# Fitting a helical minibinder to the PUA domain of Nip7

An exposed protein surface poses two chemical problems at once: a binder must cover its nonpolar side chains, and it must replace the water stripped from the polar groups between them. The surface here belonged to the PUA domain of the 60S ribosome subunit biogenesis protein Nip7 from Schizosaccharomyces pombe. All structures and effects on binding were computed by a predictive model, not measured.

Target sequence: RYKIWVKSNGEMPFLYGNHVLKAHVGRITDDTPQHQGVVIYSMNDTPLGFGVTARSTLELRRLEPTAIVAFHQADVG

Starting binder: LSLKEEAMEIIKKHVKEKASKKKKKELYQSFYELIELLSDKQVKDVKKELKKKAKKNGGVLTFREVWRIIYKVIERWQQ

The predicted pose of the binder on its target:
């Protein structure tokens, strides 16, 4: 239901168990709440795993590039 | 060399983990892209932590240890 798509620069870090940073985000579903389970995708719609948001969709636009926006929970690697 | 280039040189010096040429290229590019987002102060911390961990490990780092160090510094600076 709720999703984050990471740019290519965010794929490898996530697959190594690392959190998603603001600079990694290509797309996020509208009105995604904080503390929400999300599926993590590449921009090519390849599922990479699961995360839990640290911030809501509205908060993202004001965050610094290195701010954590989703915590890693699991991945396909 | 810039601070960011120096950090990359430390990574290249100490990472001995085997991987295909293609995988290594992707990993080192990924490290560079992440380090490029950091402030000079954060990069100084990354360099320090890389050297410290390498010394503790007999001069060897894994790819996962490099990621862990970089994210540790990122998280430290967000509090």
């Amino acid at each position: 239901r709720y999703k984050i798509w990471v740019k290519s620069n965010g794929e490898m870090p996530f697959l190594y168990g690392n959190h998603v940073l603001k600079a990694h985000v290509g797309r996020i579903t509208d009105d995604t709440p904080q503390h929400q389970g999300v599926v993590i995708y590449s921009m090519n719609d390849t599922p990479l795993g699961f995360g839990v948001t640290a911030r809501s969709t509205l908060e993202l636009r004001r965050l610094e590039p290195t701010a954590i926006v989703a915590f890693h929970q699991a991945d396909v690697g | 060399l810039s601070l960011k280039e120096e950090a990359m040189e430390i990574i290249k010096k100490h990472v001995k983990e085997k991987a295909s040429k293609k995988k290594k290229k992707e990993l080192y590019q990924s490290f560079y892209e992440l380090i490029e987002l950091l402030s000079d102060k954060q990069v100084k911390d990354v360099k320090k932590e890389l050297k410290k961990k390498a010394k503790k490990n007999g001069g060897v780092l894994t790819f996962r240890e490099v990621w862990r160090i970089i994210y540790k510094v990122i998280e430290r600076w967000q509090q």

In the starting model, binder helix 2 lay against target Asn9, Met12, Tyr16 and Ala23. Helix 4 ran from target Tyr16 across the Asn18–Leu21 loop to the Thr66–Ile68 loop. Each mutant was made from, and compared with, the best design so far, called the current lead.

## The polar edges of the site

The first mutant was Glu33Asp + Leu34Ile + Arg64Lys. In helix 2, Glu33 had rested on target Asn9 and Leu34 had grazed target Leu21 and His24; in helix 4, Arg64 had lain against target Tyr16 and hydrogen-bonded to its backbone. The mutant ranked level with the start and was set aside. Asp33 gained a hydrogen bond to target Asn9, while Lys64 lost the backbone bond, so a gain and a loss may have cancelled.

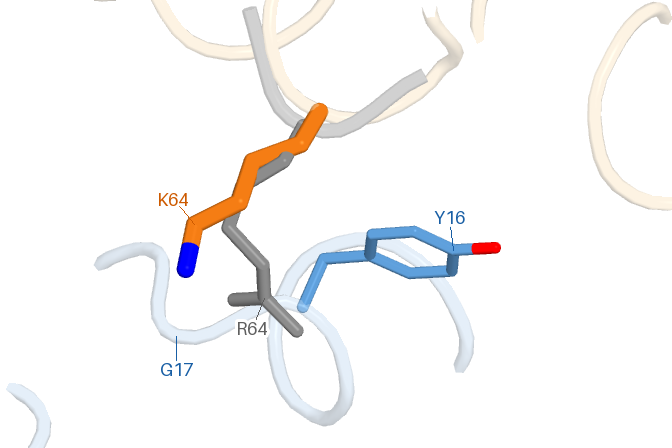
Arg64Lys beside target Tyr16 and Gly17, with the old side chain gray, the new one orange and target residues blue. Throughout, dashed lines are the polar contacts of just the one model drawn; the text goes by what most predictions agree on, which may be fewer bonds.

In Leu1Ser + Glu33Asp + Gln78Asn, the aspartate was joined by changes to Leu1, which had no steady contact, and Gln78, which had bonded to the backbone of target Thr66 and Ile68. This mutant scored far above the start and became the current lead. Asp33 bonded to target Asn9 and binder Ser30 to that residue's backbone, while Asn78 kept only the Thr66 bond. Better polar pairing around Asn9 may have helped, although Asp33 had brought no net gain in the preceding combination.

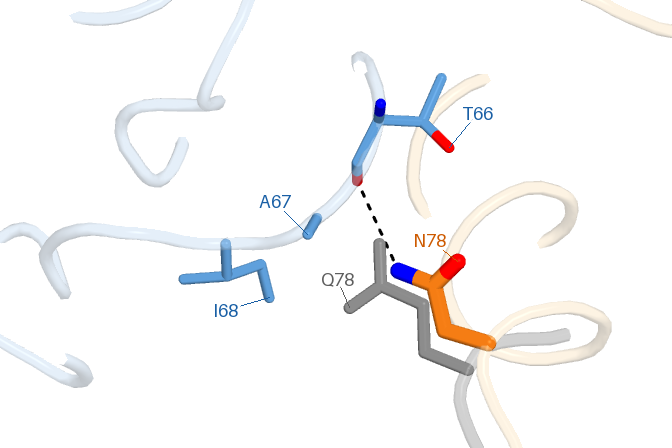
Gln78Asn beside target Thr66, Ala67 and Ile68.

Ser30Asp + Asn78Gln altered the residues bonded to the backbone of target Asn9 and Thr66. The ranking hardly moved, and the lead was retained. Asp30 touched Asn9 without bonding, and Gln78 still bonded to Thr66, suggesting that neither the serine's bond nor the shorter amide was essential.

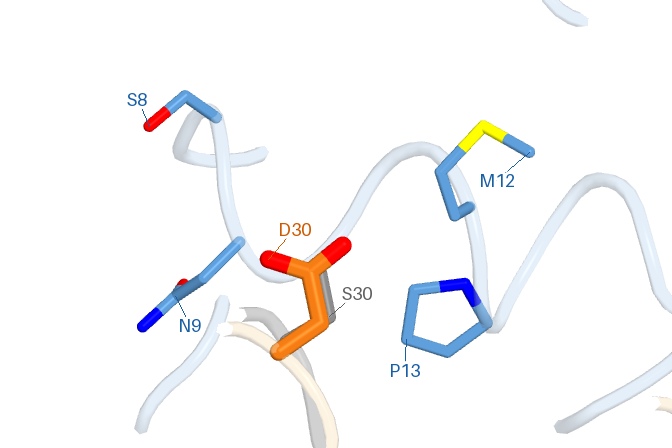
Ser30Asp with target Ser8, Asn9, Met12 and Pro13.

## The inner faces of helices 2 and 4

Leu27Met + Arg64Lys + Tyr71Trp + Glu75Ile reached into the centre. Leu27 had covered target Met12 and shared Tyr16 with Arg64, and Glu75 had met target Ile68. Tyr71 had nestled among target Pro13, Asn18 and Leu21, bonding to the His19 backbone. By the model, this mutant was far less likely to bind. It could not be placed reliably on the target. One plausible cause was the tryptophan, which is bulkier than tyrosine and lacks its hydroxyl.

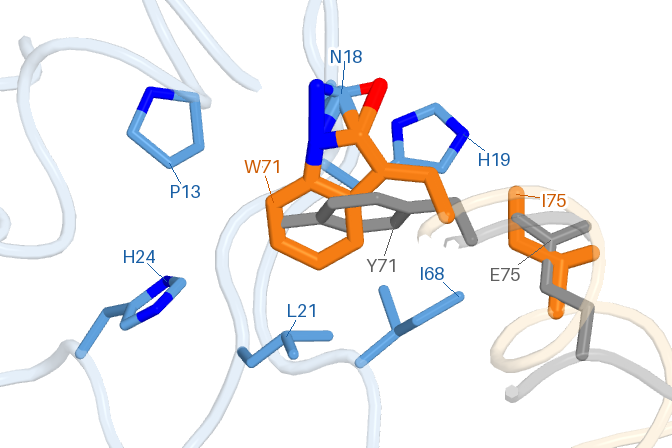
Tyr71Trp + Glu75Ile with target Pro13, Asn18, His19, Leu21, His24 and Ile68.

Arg64Ser + Tyr71Ile + Ile74Asn + Glu75Ser rewrote the same face of helix 4, including Ile74, which had leaned on target Thr66. It ranked far below the lead. No trustworthy arrangement emerged, perhaps because the replacements could neither span the surface nor reach the target's backbone.

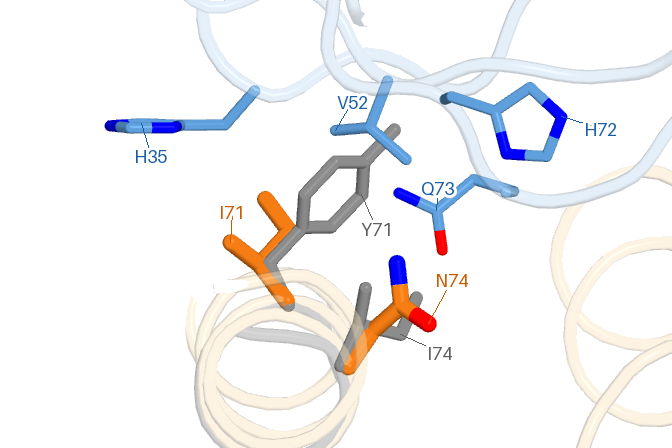
Tyr71Ile + Ile74Asn, with the old binder laid onto the new pose, near target His35, Val52, His72 and Gln73.

Next came Glu26Gly + Asp33Glu + Trp77His. Glu26 had brushed target Met12, Asp33 had bonded to target Asn9, and Trp77 had no steady partner. The modelled interface deteriorated sharply. Glu33 kept its bond, but binder Ser30 left Asn9 and the bonds to target Thr66 were rearranged. Glycine may have loosened helix 2, or the longer acid may have shifted it.

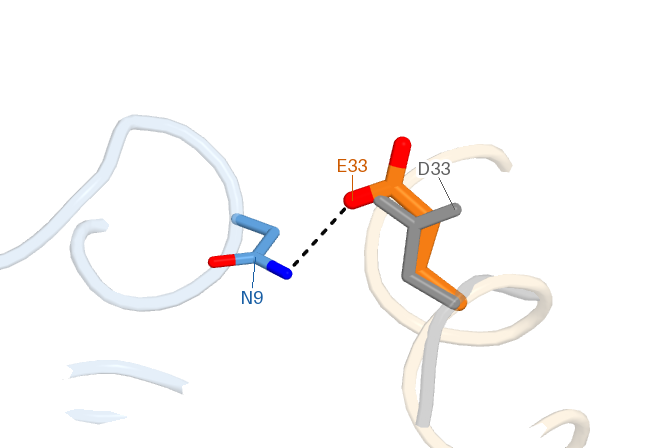
Asp33Glu beside target Asn9.

Ser30Gly + Gln42Lys + Trp67Phe replaced the serine bonded to target Asn9, a noncontacting glutamine in helix 3, and the tryptophan covering target Met12, Pro13 and Tyr16. Predicted binding was essentially unchanged, and the mutant was not kept. Gly30 only skimmed Asn9, as Lys42 did target Thr66. Phe67 covered the same residues as tryptophan, so a smaller ring appeared sufficient.

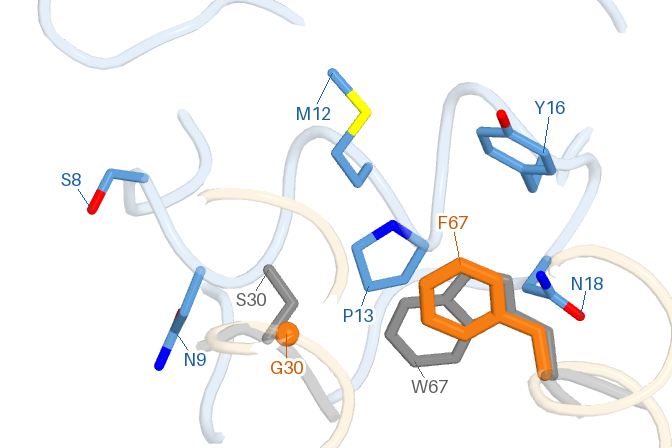
Trp67Phe + Ser30Gly with target Ser8, Asn9, Met12, Pro13, Tyr16 and Asn18.

Leu38Tyr + Arg64Ile changed a loop leucine in glancing contact with target Thr66 and the arginine on target Tyr16. The pair was predicted to destabilize the complex severely. The binder's position was left uncertain. Branched isoleucine lacks the reach and charge that arginine and lysine share, but crowding by Tyr38 was also possible.

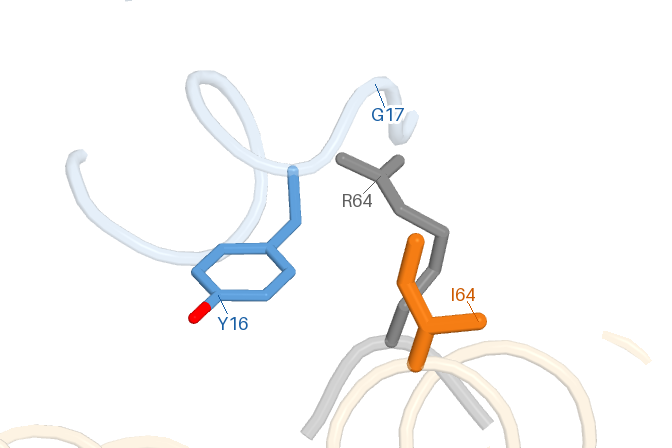
Arg64Ile beside target Tyr16 and Gly17.

Lys12Arg + Ser30Asp + Leu34Pro + Trp67Phe revisited the serine at target Asn9 and the ring over target Pro13. Lys12, in helix 1, had made no steady contact, and Leu34 had just reached target Leu21. The mutant scored far below the lead. Phe67 kept the ring's contacts and Asp30 touched Asn9, but binder Leu27 lost target Tyr16. Because Asp30 and Phe67 had been tolerated before, suspicion fell on proline, which interrupts a helix's backbone hydrogen bonds.

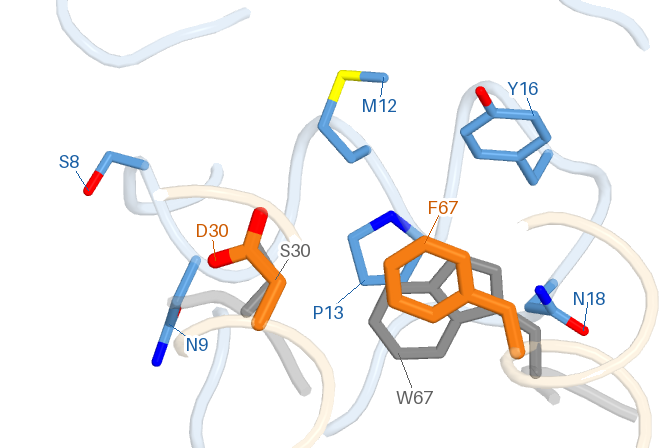
Trp67Phe + Ser30Asp with target Ser8, Asn9, Met12, Pro13, Tyr16 and Asn18.

Leu34Trp + Tyr71Leu + Ile74His exchanged the side chains facing target Leu21, the adjoining Asn18–His19 stretch and Thr66. The model judged binding much less likely. It found no dependable pose. Leucine could not supply tyrosine's hydrogen bond, and the new rings may have fitted poorly.

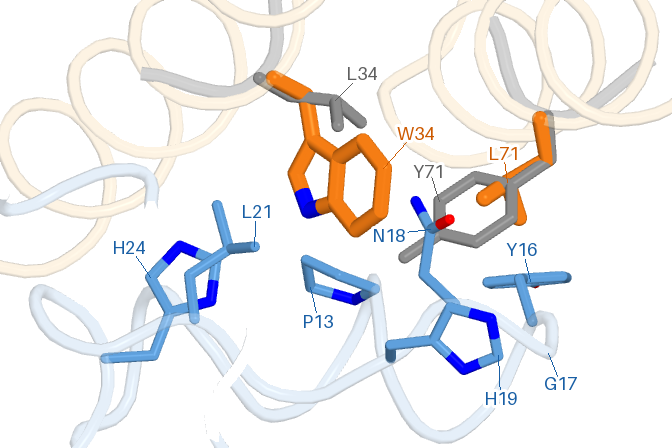
Tyr71Leu + Leu34Trp, with the old binder laid onto the new pose, near target Pro13, Tyr16, Asn18, His19, Leu21 and His24.

Ser30Ile + Tyr71Ser replaced the residues bonded to the backbone of target Asn9 and His19. It ranked far lower than the lead. Again the binder had no well-defined placement. Serine retained a hydroxyl at position 71, but presumably could not deliver it to His19 or fill the space left by the ring.

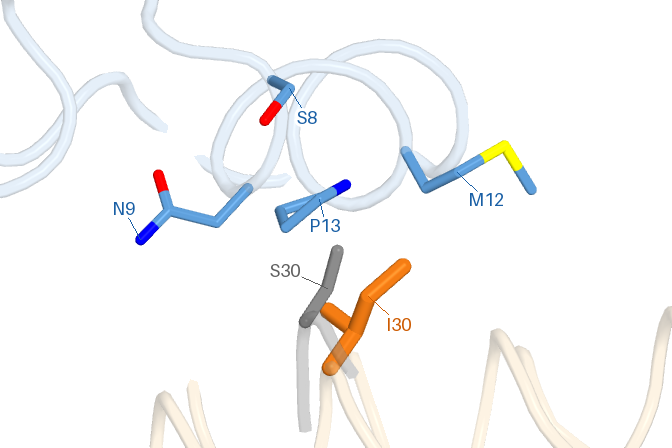
Ser30Ile with target Ser8, Asn9, Met12 and Pro13.

In Leu37Trp + Trp67Ser + Asn78Gln, the old leucine had touched target Pro65 and Thr66, the tryptophan target Met12, Pro13 and Tyr16, and the asparagine the Thr66 backbone. The modelled interface probably deteriorated, and the lead stood. Trp37 added target Ala23 and Gln78 added target Ala67 and Ile68, whereas Ser67 bonded to target Asn18 but gave up Met12 and Pro13. Gains at the edge may not have repaid the lost nonpolar cover.

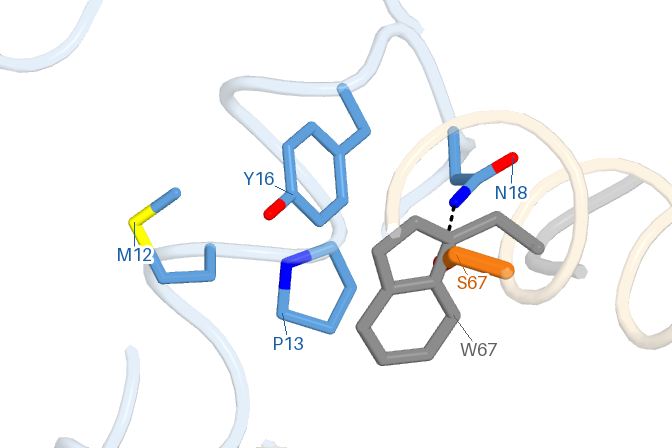
Trp67Ser with target Met12, Pro13, Tyr16 and Asn18.

## The Glu11–Tyr16 patch of the target and the binder's outer surface

Ala19Leu + Glu26Lys changed a loop alanine with no steady contact and the glutamate at the fringe of target Met12. The mutant ranked slightly higher and became the current lead. Lys26 lay along target Glu11 and Met12 and formed a salt bridge with Glu11, while Leu19 lightly touched target Tyr16. Replacing a like charge with an opposite one was a plausible source of the small gain.

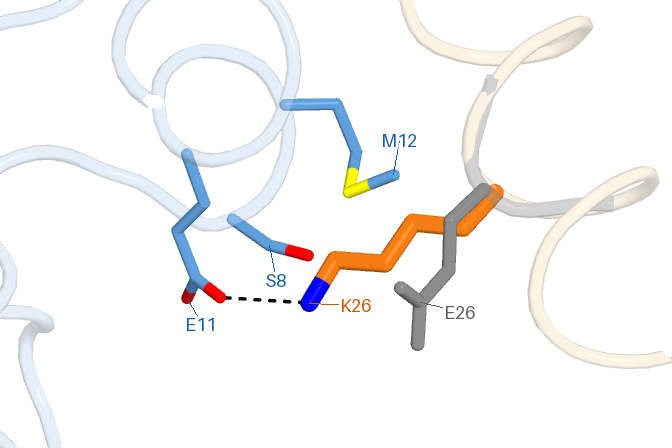
Glu26Lys with target Ser8, Glu11 and Met12.

Ser2Asn + Glu17Asp + Lys56Glu involved two loop residues and one in helix 3, none in steady contact with the target. Its predicted binding fell far below the lead's. The new residues also stayed off the interface. Binder Asn78 lost its bond to target Thr66, but the contacts did not explain so large a fall.

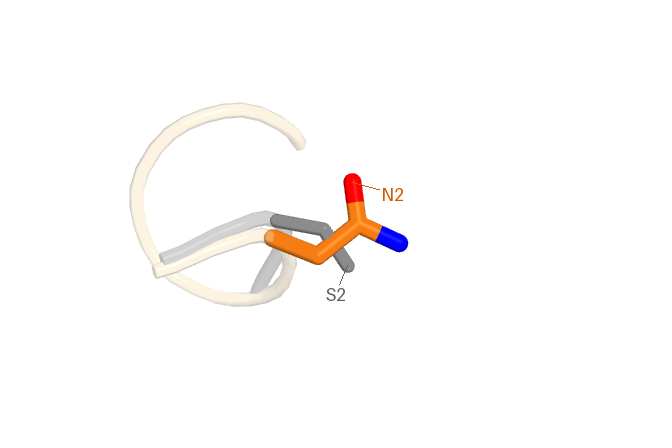
Ser2Asn, with no target residue close enough to be drawn.

Of the residues replaced in Ser2Asn + Trp67Phe + Lys72Ser + Trp77Tyr, only Trp67 had steadily touched the target, by now at Pro13 and Tyr16. The combination was predicted to stabilize the complex and became the current lead. Phe67 reached target Met12 and Asn18 as well, while the other new residues made no steady contact. The smaller ring may have seated better, but it had brought no evident gain in earlier combinations and could not take sole credit.

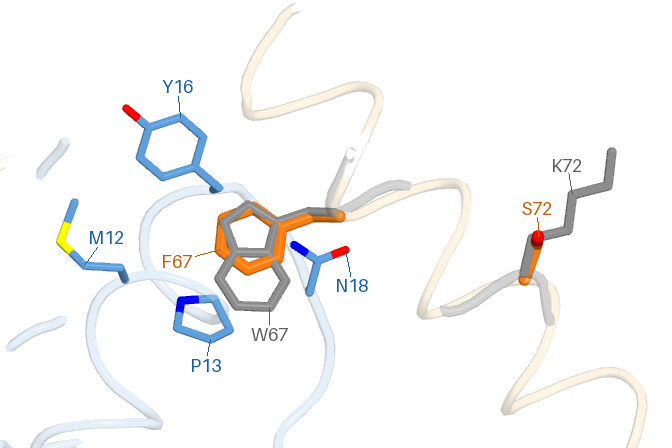
Trp67Phe + Lys72Ser with target Met12, Pro13, Tyr16 and Asn18.

Glu9Lys + Lys22Glu + Tyr32Lys altered charges on helices 1 and 2, at positions without steady target partners. The mutant scored on a par with the lead and was not adopted. None of the new side chains engaged the target, consistent with their facing solvent.

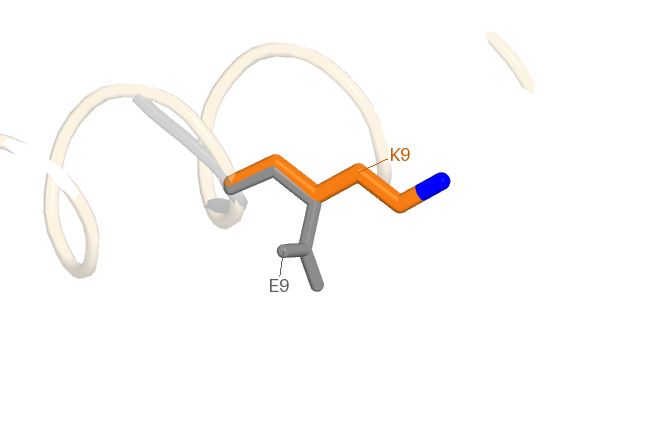
Glu9Lys, with no target residue near enough to appear.

Lys26Glu + Ser30Asp placed acids where the lysine had paired with target Glu11 and the serine now touched target Pro13. The model found binding about as likely as before, so the lead stayed. Glu26 had no steady contact, and Asp30 met target Asn9. The salt bridge therefore seemed a modest contributor, as exposed ion pairs often are.

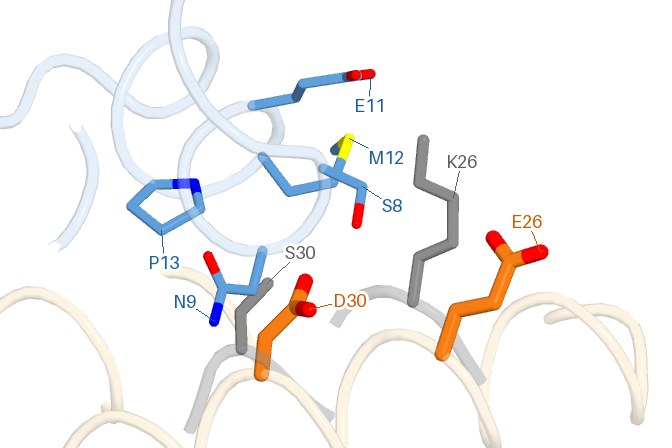
Ser30Asp + Lys26Glu with target Ser8, Asn9, Glu11, Met12 and Pro13.

Leu27Phe + Glu75Tyr introduced rings where leucine had covered target Met12 and Tyr16 and glutamate had met target Ile68. The ranking held steady, and neither substitution was kept. Both rings preserved those contacts, and Tyr75 added a bond to the backbone of target His19. Binder Lys26, Ser30 and Asp33 lost some packing, which may have offset the addition.

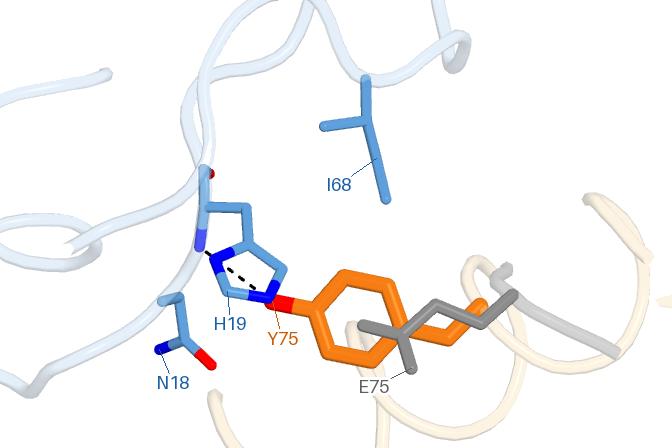
Glu75Tyr with target Asn18, His19 and Ile68.

## The whole interface

The best design carried Leu1Ser + Ser2Asn + Ala19Leu + Glu26Lys + Glu33Asp + Trp67Phe + Lys72Ser + Trp77Tyr + Gln78Asn. It ranked far above the start, and its interface was predicted with confidence.

Final binder: SNLKEEAMEIIKKHVKEKLSKKKKKKLYQSFYDLIELLSDKQVKDVKKELKKKAKKNGGVLTFREVFRIIYSVIERYNQ

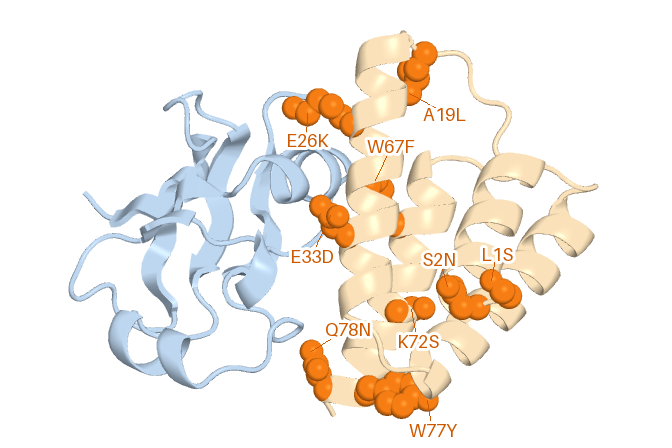
The final complex, with the target pale blue, the binder pale orange and side chains that differ from the start as orange spheres.

The predictions favored an aromatic centre on helix 4. Tyrosine at binder position 71 combined cover for target Pro13, Asn18 and Leu21 with a bond to the His19 backbone; every mutant that replaced it ranked far lower, although each carried other substitutions too. Position 67 suited phenylalanine or tryptophan over target Met12, Pro13 and Tyr16, supported by leucine or phenylalanine at 27 and a long, positive side chain at 64.

Around that centre, the favored design paired Asp33 with target Asn9, Ile74 and an amide at 78 with target Thr66, and, less critically, Lys26 with target Glu11. Position 30 tolerated serine, aspartate or glycine. The predictions argued against removing the central rings, putting short side chains at 64 or placing proline within helix 2. They also gave no assurance that extra contacts at the rim would help, or that substitutions away from the interface would be harmless.